# Fitting a nanobody to an OmpA-like domain

How does a binder grip a surface that is both greasy and charged? This site, on an OmpA-like domain-containing protein from Gammaproteobacteria, mixes aromatic and aliphatic side chains with acidic and basic ones. A partner has to cover the former without stranding the latter away from water.

The target sequence: MNSFHGVLEEIRIEGHTSSIWVGASEEDAYFFNMKLSQDRTNAVLTYVHFTEDDSDMRKWIRKNVAAAGYSSSRLILTKDGLEDRERSRRVDFKVVTNAETQIRKILTE

The starting nanobody, 115 residues long: QVQLQESGGGLVQAGGSLRLSCAASGSILDSDMITWYRQAPGKQREWVATMVTPTTIRYASSVEGRFTLSRDNAKNTVYLQMNSLKPEDTAVYYCNLHRLFDEYWGQGTQVTVSS

In silico complex, binder last:
């Protein structure tokens, strides 16, 4: 944890869905799935926070963990390039760093 | 677990009205997304309407202006008011509820619109 103190930007809980809401227009499906993905990540963040008993860890979570819904904008594909609906419906945890800033420092010396 | 039970279907003349009910076994949350689908014999299930929030409701173009989705929280019930009914509205109507990672379906209620 100390080795990441100056590098960590956030831990992001990402909610993802398939592209489908049966029978709905493409636009309606996107926004129905957006709400669903946002609700899921809010629920996961809430759970992670309140499962933690330590008040300092709770403060750390509020400062460093974000929740985002992506709807169907980040589909997982099969090897044939078709949508994999089951794998697309997921919640991911991403560690976001300031690695771009560190890489720029290296490149400009 | 949430159980859903549709009711209010039946036989009605074209131009008539019906109100379908979807009763939930427990509280319906404001964050629940509630959808009506319908399925005519030999056809794929068709989306009819979704209550995204208690105040944000979307309708299929084929029913917009004729159907109205509403809810009564005290009764844990969602209603689909169907006006100006047409023979092509004949189908089994299903209630669906999305709650986070869970999805619940009713058993359906038959609507038959005669000319």
């Amino acid at each position: 944890m100390n080795s990441f103190h100056g590098v960590l930007e956030e831990i992001r809980i990402e909610g993802h869905t398939s592209s489908i809401w049966v029978g709905a227009s493409e636009e309606d499906a996107y926004f129905f799935n957006m709400k669903l993905s946002q609700d899921r990540t809010n629920a996961v963040l809430t759970y992670v926070h309140f499962t933690e008993d330590d008040s300092d860890m709770r403060k750390w979570i509020r400062k460093n963990v974000a929740a985002a819904g992506y709807s169907s904008s980040r589909l997982i594909l099969t090897k044939d390039g078709l949508e994999d609906r089951e794998r697309s419906r997921r919640v991911d945890f991403k560690v976001v760093t300031n690695a771009e800033t560190q890489i720029r420092k290296i490149l400009t010396e | 677990q949430v159980q859903l039970q549709e009711s209010g279907g039946g036989l009605v003349q074209a131009g008539g009205s019906l109100r379908l009910s979807c009763a939930a076994s427990g509280s319906i949350l404001d964050s629940d997304m509630i959808t009506w689908y319908r399925q005519a014999p030999g056809k794929q299930r068709e989306w009819v309407a979704t209550m995204v929030t208690p105040t944000t409701i979307r309708y299929a173009s084929s029913v917009e202006g004729r159907f109205t989705l509403s809810r009564d929280n005290a009764k844990n019930t969602v209603y689909l008011q169907m006006n100006s009914l047409k023979p092509e509205d004949t189908a089994v109507y299903y209630c669906n509820l999305h709650r986070l990672f869970d999805e619940y379906w009713g058993q359906g209620t038959q609507v038959t619109v005669s000319s």

Numbering runs sequentially along each chain, not by an antibody scheme. The target presents a loop from Trp21 to Ala24, a helical stretch from Asp28 to Val44, and Val91 on a strand. Every structure and outcome here is a computational prediction, not a measurement. Each mutant is made from the running best and compared with it.

## Met33Phe + Phe101Pro

Problem: The binder's Met33, in CDR1, lies against the target's Trp21, Phe32 and Lys35, while Phe101 in CDR3 rests on Arg40 and Val91. What happens with phenylalanine at the first and proline at the second?

Solution: The mutant ranks far worse, and the model cannot place it reliably. A rigid ring may crowd the space that methionine fills, or proline may distort CDR3, but the pair cannot be separated.

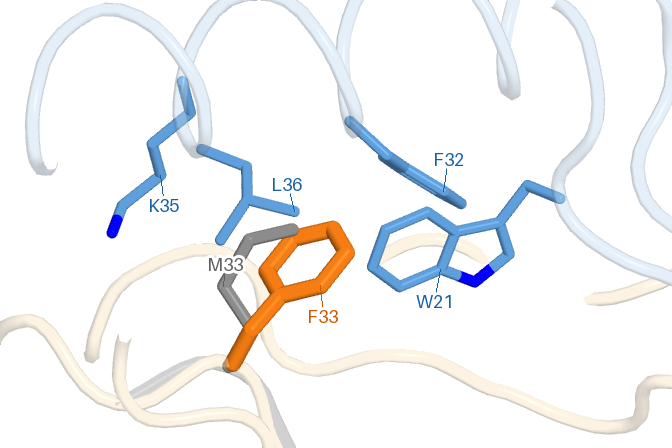
Met33Phe, laid onto the earlier design's pose near Trp21, Phe32, Lys35 and Leu36, with the old side chain gray, the new one orange and target residues blue. Each close-up shows one of several predicted models, with close polar atoms joined by dashes; the text follows the consensus of the predictions, so the two can differ.

## Val52Leu + Phe101Asp

Problem: The binder's Val52, in CDR2, touches the target's Phe32 and Lys35. How does leucine fare there, together with an aspartate in place of the Phe101 ring on Arg40 and Val91?

Solution: This pair is predicted to be strongly deleterious, and no trustworthy complex emerges. Losing the ring is a plausible cause, though leucine may contribute.

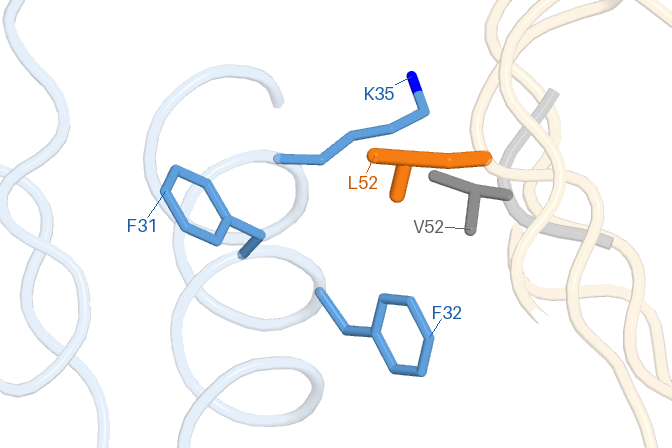
Val52Leu with the target's Phe31, Phe32 and Lys35.

## Thr53Ser

Problem: Thr53 in CDR2 leans on the target's Lys35. Does its methyl group matter?

Solution: The replacement is predicted to be neutral and is not kept. Serine makes no consistent contact with the target, suggesting that this touch contributes little.

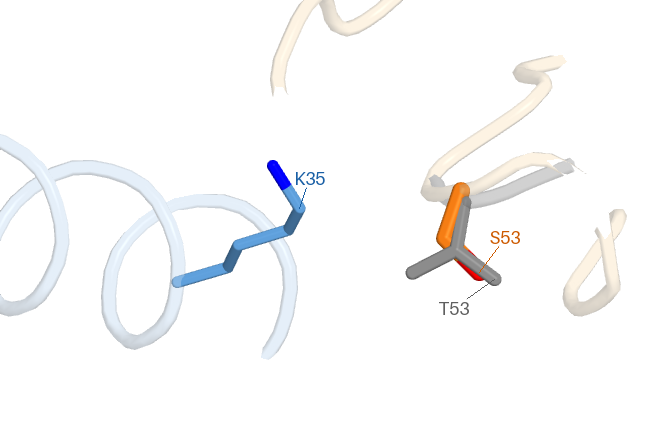
Thr53Ser beside the target's Lys35.

## Thr50Ser + Phe101Tyr

Problem: The binder's Thr50, in CDR2, sits against the target's Phe32, and Phe101 against Arg40 and Val91. What follows from removing a methyl from one and adding a hydroxyl to the other?

Solution: The mutant is far inferior by the score. With no dependable binding geometry to inspect, it is unclear why such modest replacements cost so much, or which is responsible.

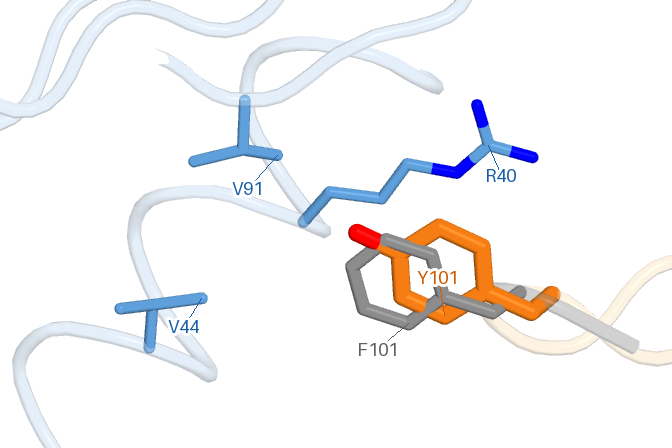
Phe101Tyr with the target's Arg40, Val44 and Val91.

## Phe101Trp

Problem: Phe101 covers the target's Arg40 and Val91. How does the larger ring system of tryptophan suit that spot?

Solution: It is expected to enhance affinity, and this mutant becomes the running best. Trp101 stays on Arg40 and meets Val44 instead of Val91. Its broad face probably covers more of the arginine and the neighboring nonpolar surface.

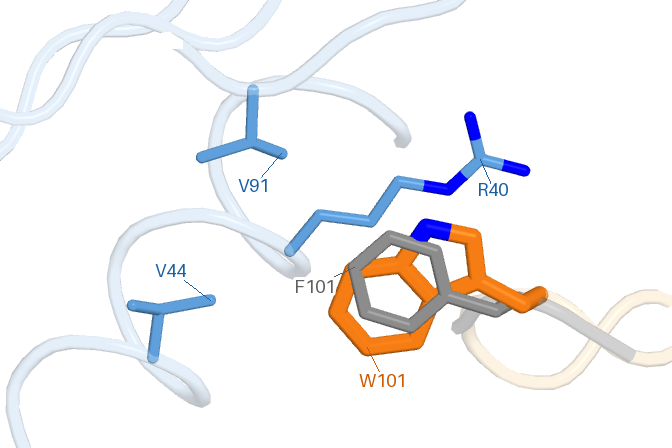
Phe101Trp with the target's Arg40, Val44 and Val91.

## Thr50Phe

Problem: Thr50 touches the target's Phe32, with Trp21 nearby. What does an aromatic ring do in this company?

Solution: The mutant ranks worse. Phe50 reaches both target rings, the binder's Met33 picks up Leu36, and its Tyr37 hydrogen-bonds to Trp21 and the Val22 backbone. However, the binder's Val52 and Arg58 lose Phe32, and its Trp47 loses Gly23. The bulk seems to displace its neighbors.

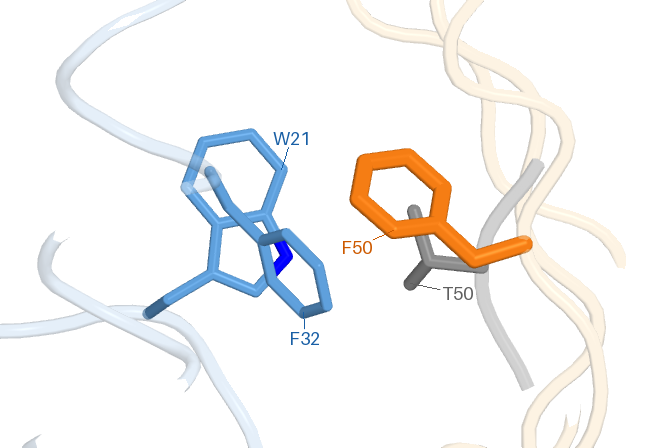
Thr50Phe with the target's Trp21 and Phe32.

## His98Ile

Problem: His98 in CDR3 rests on the target's Trp21. How does a purely hydrocarbon side chain compare?

Solution: Isoleucine is predicted to boost binding and joins Trp101 in the running best. Its partner is still Trp21, so the contacts alone do not explain the gain. Burying a nonpolar group there may simply cost less than stripping water from histidine.

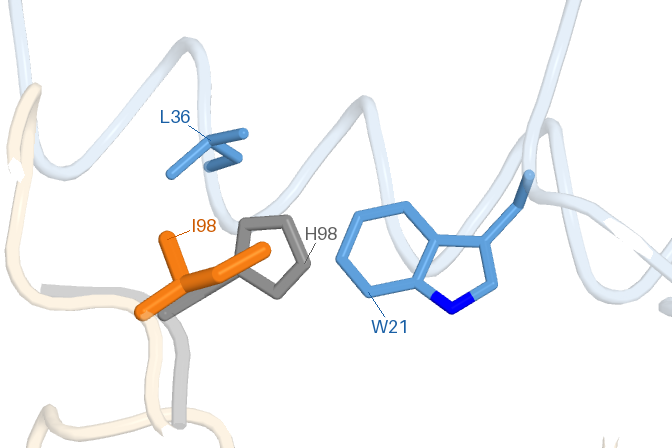
His98Ile with the target's Trp21 and Leu36.

## Ile98Val

Problem: The binder's Ile98 lies on the target's Trp21. What if it is one carbon shorter?

Solution: The two designs rank about equally, and isoleucine stays. Val98 touches both Trp21 and Leu36, so either branched side chain appears adequate.

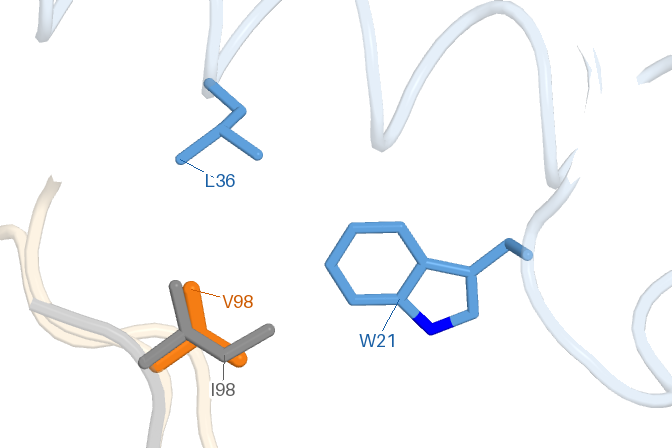
Ile98Val with the target's Trp21 and Leu36.

## Trp101Asp

Problem: The binder's Trp101 covers the target's Arg40 and Val44. Can an aspartate, which might pair with the arginine, do the same job?

Solution: This replacement is expected to reduce affinity sharply, and the model finds no convincing way to dock it. Here aspartate is the only change, which suggests that an opposite charge cannot make up for the lost aromatic surface.

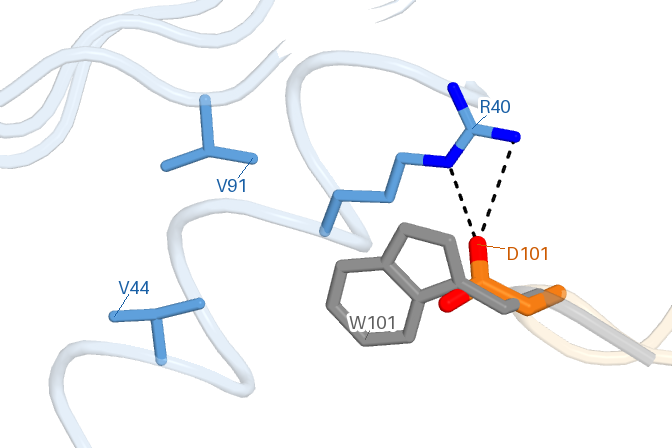
Trp101Asp with the target's Arg40, Val44 and Val91.

## Leu100Gln

Problem: Leu100 in CDR3 contacts the target's Asp39, Arg40 and Ala43, and its backbone hydrogen-bonds to Arg40. How does a polar amide fare beside these charges?

Solution: Glutamine is inferior by the score. It keeps the backbone bond and Ala43, which the binder's Trp101 now also touches, but no longer packs against Asp39 or Arg40. The amide apparently gains nothing to offset that loss.

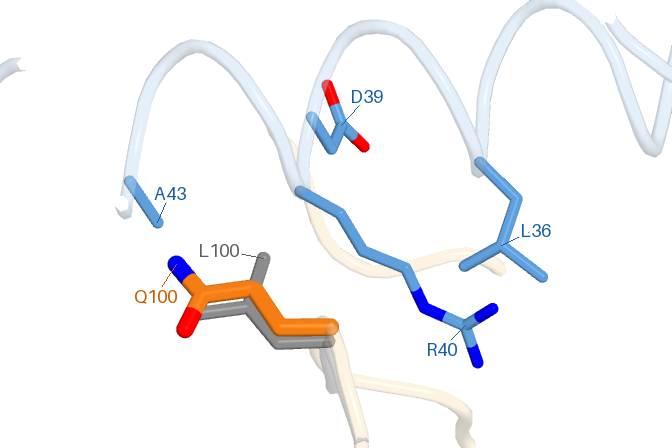
Leu100Gln with the target's Leu36, Asp39, Arg40 and Ala43.

## Ile98Phe + Leu100Met

Problem: The binder's Ile98 touches the target's Trp21, and Leu100 spans Asp39, Arg40 and Ala43. What happens with a ring at the first and a flexible chain at the second?

Solution: Binding is predicted to diminish greatly. Phe98 meets Trp21 and Leu36, Met100 keeps the backbone bond but stops packing on Arg40, and Trp101 adds Val91. These small shifts do not explain so large a drop, and neither replacement can be singled out.

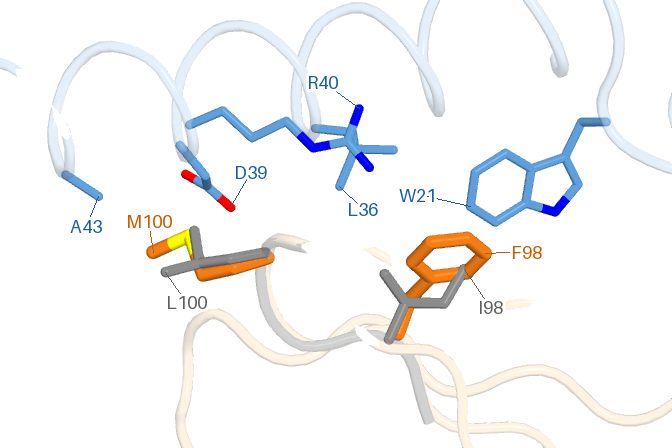
Ile98Phe + Leu100Met with the target's Trp21, Leu36, Asp39, Arg40 and Ala43.

## Thr50Val

Problem: The binder's Thr50 sits on the target's Phe32. Does exchanging its hydroxyl for a methyl make a difference?

Solution: The ranking is essentially unchanged, so threonine remains. Val50 holds Phe32, and the binder's Tyr37 gains hydrogen bonds to Trp21 and the Val22 backbone. Meanwhile its Trp47 trades Gly23 for Asp28, Thr53 leaves Lys35, and Arg58 stops packing on Asp28. Gains and losses seem to cancel.

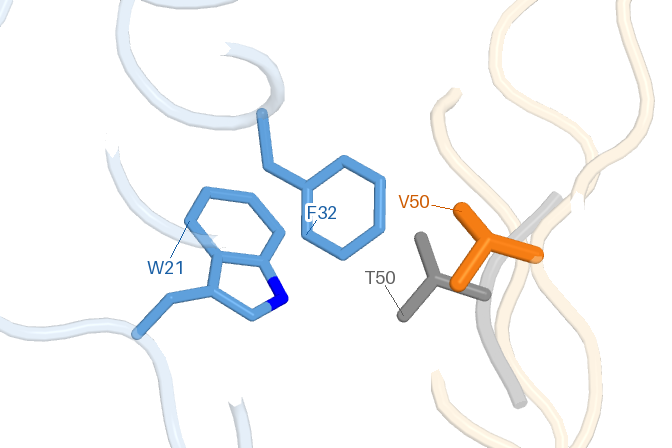
Thr50Val with the target's Trp21 and Phe32.

## Val52Pro + Leu100Ala

Problem: The binder's Val52 touches the target's Phe32 and Lys35, while Leu100 lies across Asp39, Arg40 and Ala43. What comes of stiffening CDR2 with proline while trimming CDR3 with alanine?

Solution: The pair is superior by the score, and both replacements enter the running best. Pro52 keeps Phe32 and forms a backbone hydrogen bond to Lys35. Ala100 gives up Ala43 but retains Asp39, Arg40 and its backbone bond.

Elsewhere on the binder, Met33 reaches Leu36, Thr50 hydrogen-bonds to Trp21, and Trp101 hydrogen-bonds to the Arg40 backbone. The nanobody may be seating more snugly, though the credit cannot be divided between the two replacements.

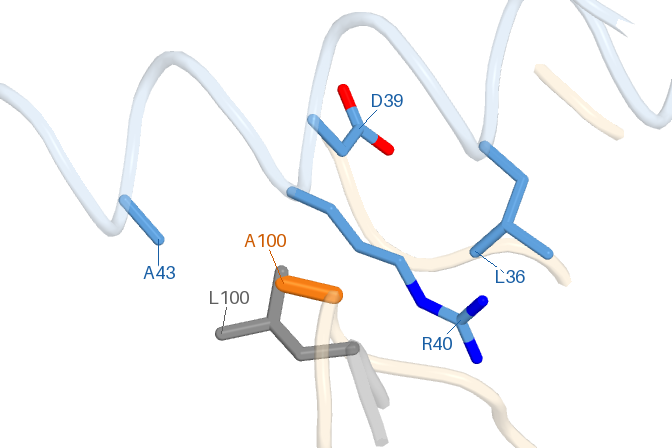
Leu100Ala with the target's Leu36, Asp39, Arg40 and Ala43.

## Ala100Asn

Problem: The binder's Ala100 nestles against the target's Asp39 and Arg40. How does a short amide fit there?

Solution: Asparagine is predicted to be deleterious. Only the backbone bond to Arg40 survives at this position. Next door, Trp101 gains Ala43 but loses Val91 and its hydrogen bond to the Arg40 backbone. As with glutamine, an amide seems to pack poorly here.

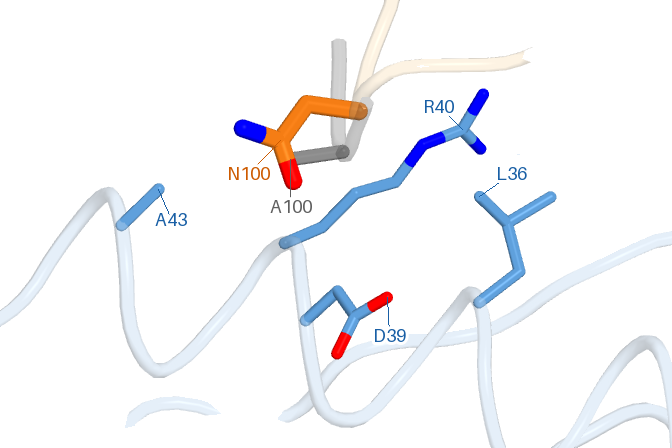
Ala100Asn with the target's Leu36, Asp39, Arg40 and Ala43.

## Thr50Val with Pro52 and Ala100 in place

Problem: The binder's Thr50 now hydrogen-bonds to the target's Trp21 as well as touching Phe32. How does valine compare in this setting?

Solution: This time it ranks worse. Val50 keeps Phe32 but cannot make the hydrogen bond. The binder's Trp47 gains a bond to the Gly23 backbone, while Arg58 stops packing on Asp28. The likely lesson is that a hydroxyl dispensable earlier becomes valuable once it has a partner.

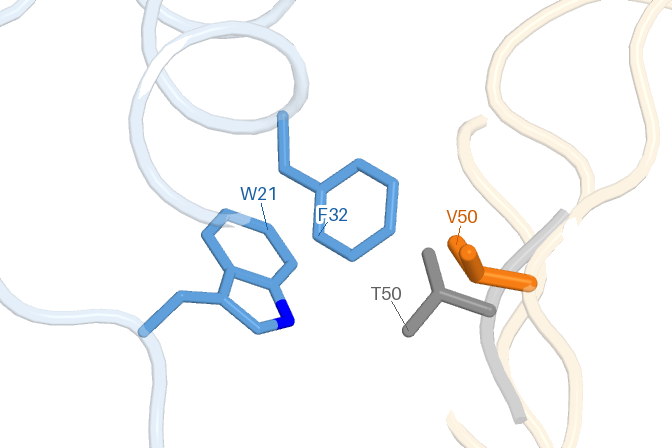
Thr50Val with the target's Trp21 and Phe32.

## Thr50Tyr

Problem: The binder's Thr50 offers a hydroxyl to the target's Trp21 and packs against Phe32. What if that hydroxyl is carried on a ring?

Solution: Tyrosine is expected to reduce affinity markedly. Tyr50 touches Phe32 without bonding to Trp21, which pairs with the binder's Tyr37 instead. Pro52 gains packing on Lys35, but both it and Met33 lose Phe32, and Trp47 loses Gly23. Crowding is again the probable cause.

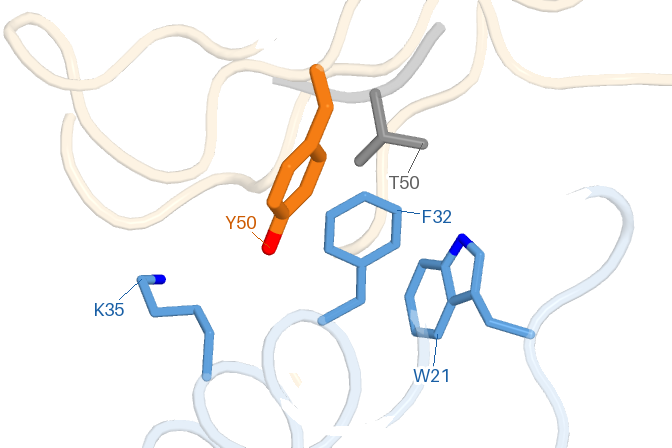
Thr50Tyr with the target's Trp21, Phe32 and Lys35.

## Ser31Asp + Thr50Phe

Problem: Ser31 in CDR1 hydrogen-bonds through its backbone to the target's Lys35, and Thr50 engages Trp21 and Phe32. What results from placing an acid near the lysine and a ring at position 50?

Solution: The mutant ranks far below the running best. Asp31 only grazes Lys35 and Asp39, and the backbone bond is gone. Phe50 contacts Phe32 without the Trp21 bond, the binder's Met33 and Pro52 lose Phe32, and Arg58 no longer packs on Asp28. This resembles the earlier trouble with rings at position 50, leaving aspartate's share uncertain.

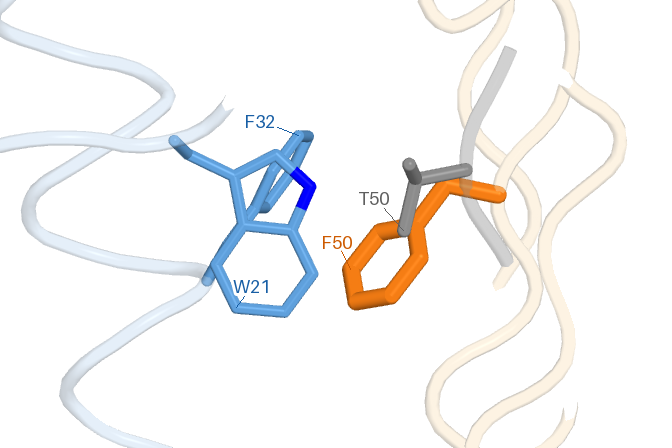
Thr50Phe with the target's Trp21 and Phe32.

## Pro52Leu + Ala100Asp

Problem: The binder's Pro52 touches the target's Phe32 and bonds to Lys35, while Ala100 sits against Asp39 and Arg40. How do leucine and aspartate fare in their places?

Solution: They are far inferior by the score, and the complex cannot be modelled with confidence. Aspartate might be repelled by Asp39, or leucine might fit CDR2 poorly; this mutant cannot distinguish the two.

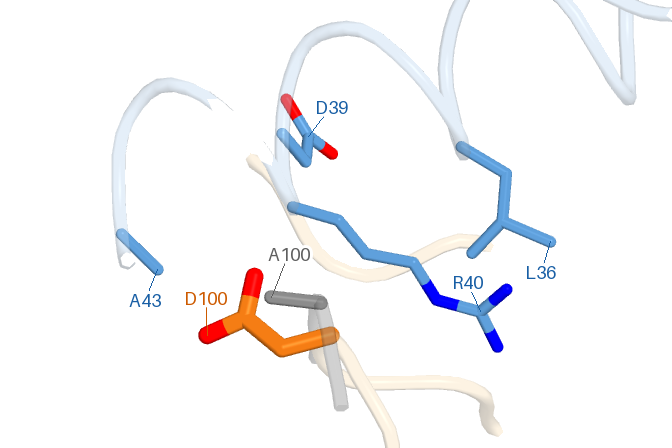
Ala100Asp with the target's Leu36, Asp39, Arg40 and Ala43.

## The overall best

The best design carries Val52Pro + His98Ile + Leu100Ala + Phe101Trp. It ranks far better than the starting nanobody, and its interface is predicted with confidence.

Its sequence: QVQLQESGGGLVQAGGSLRLSCAASGSILDSDMITWYRQAPGKQREWVATMPTPTTIRYASSVEGRFTLSRDNAKNTVYLQMNSLKPEDTAVYYCNLIRAWDEYWGQGTQVTVSS

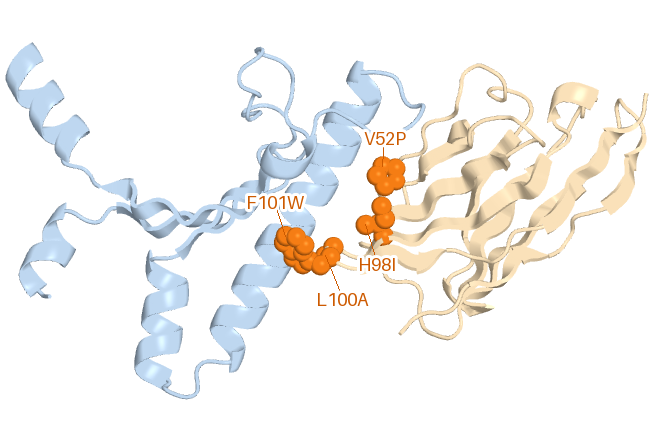
The whole final complex, with the target pale blue, the binder pale orange and side chains that differ from the start as orange spheres.

## What this target wants

Around the target's Trp21 and Phe32, the predictions favor compact packing. That means a branched aliphatic residue at binder position 98, isoleucine or valine, and threonine at 50, small enough to leave room for its neighbors and able to bond to Trp21. The binder's Met33, Trp47 and Pro52 complete the cover over Phe32, with Arg58 forming a salt bridge to Asp28, although Trp47 and Arg58 are never varied.

Along the helix, the predictions favor tryptophan at 101, spread over Arg40, Val44 and Val91. Beside it they favor a nonpolar residue at 100, with alanine ranking best in partnership with Pro52. Lys35 and Arg40 are held by packing and by hydrogen bonds from the binder's backbone at positions 31, 52 and 100, while position 53 tolerates serine.

The predictions disfavor aromatic rings at 50, amides at 100 and aspartate at 101. Every mutant that introduces an aspartate near the target's basic residues ranks far worse, though only at 101 is that replacement tested alone.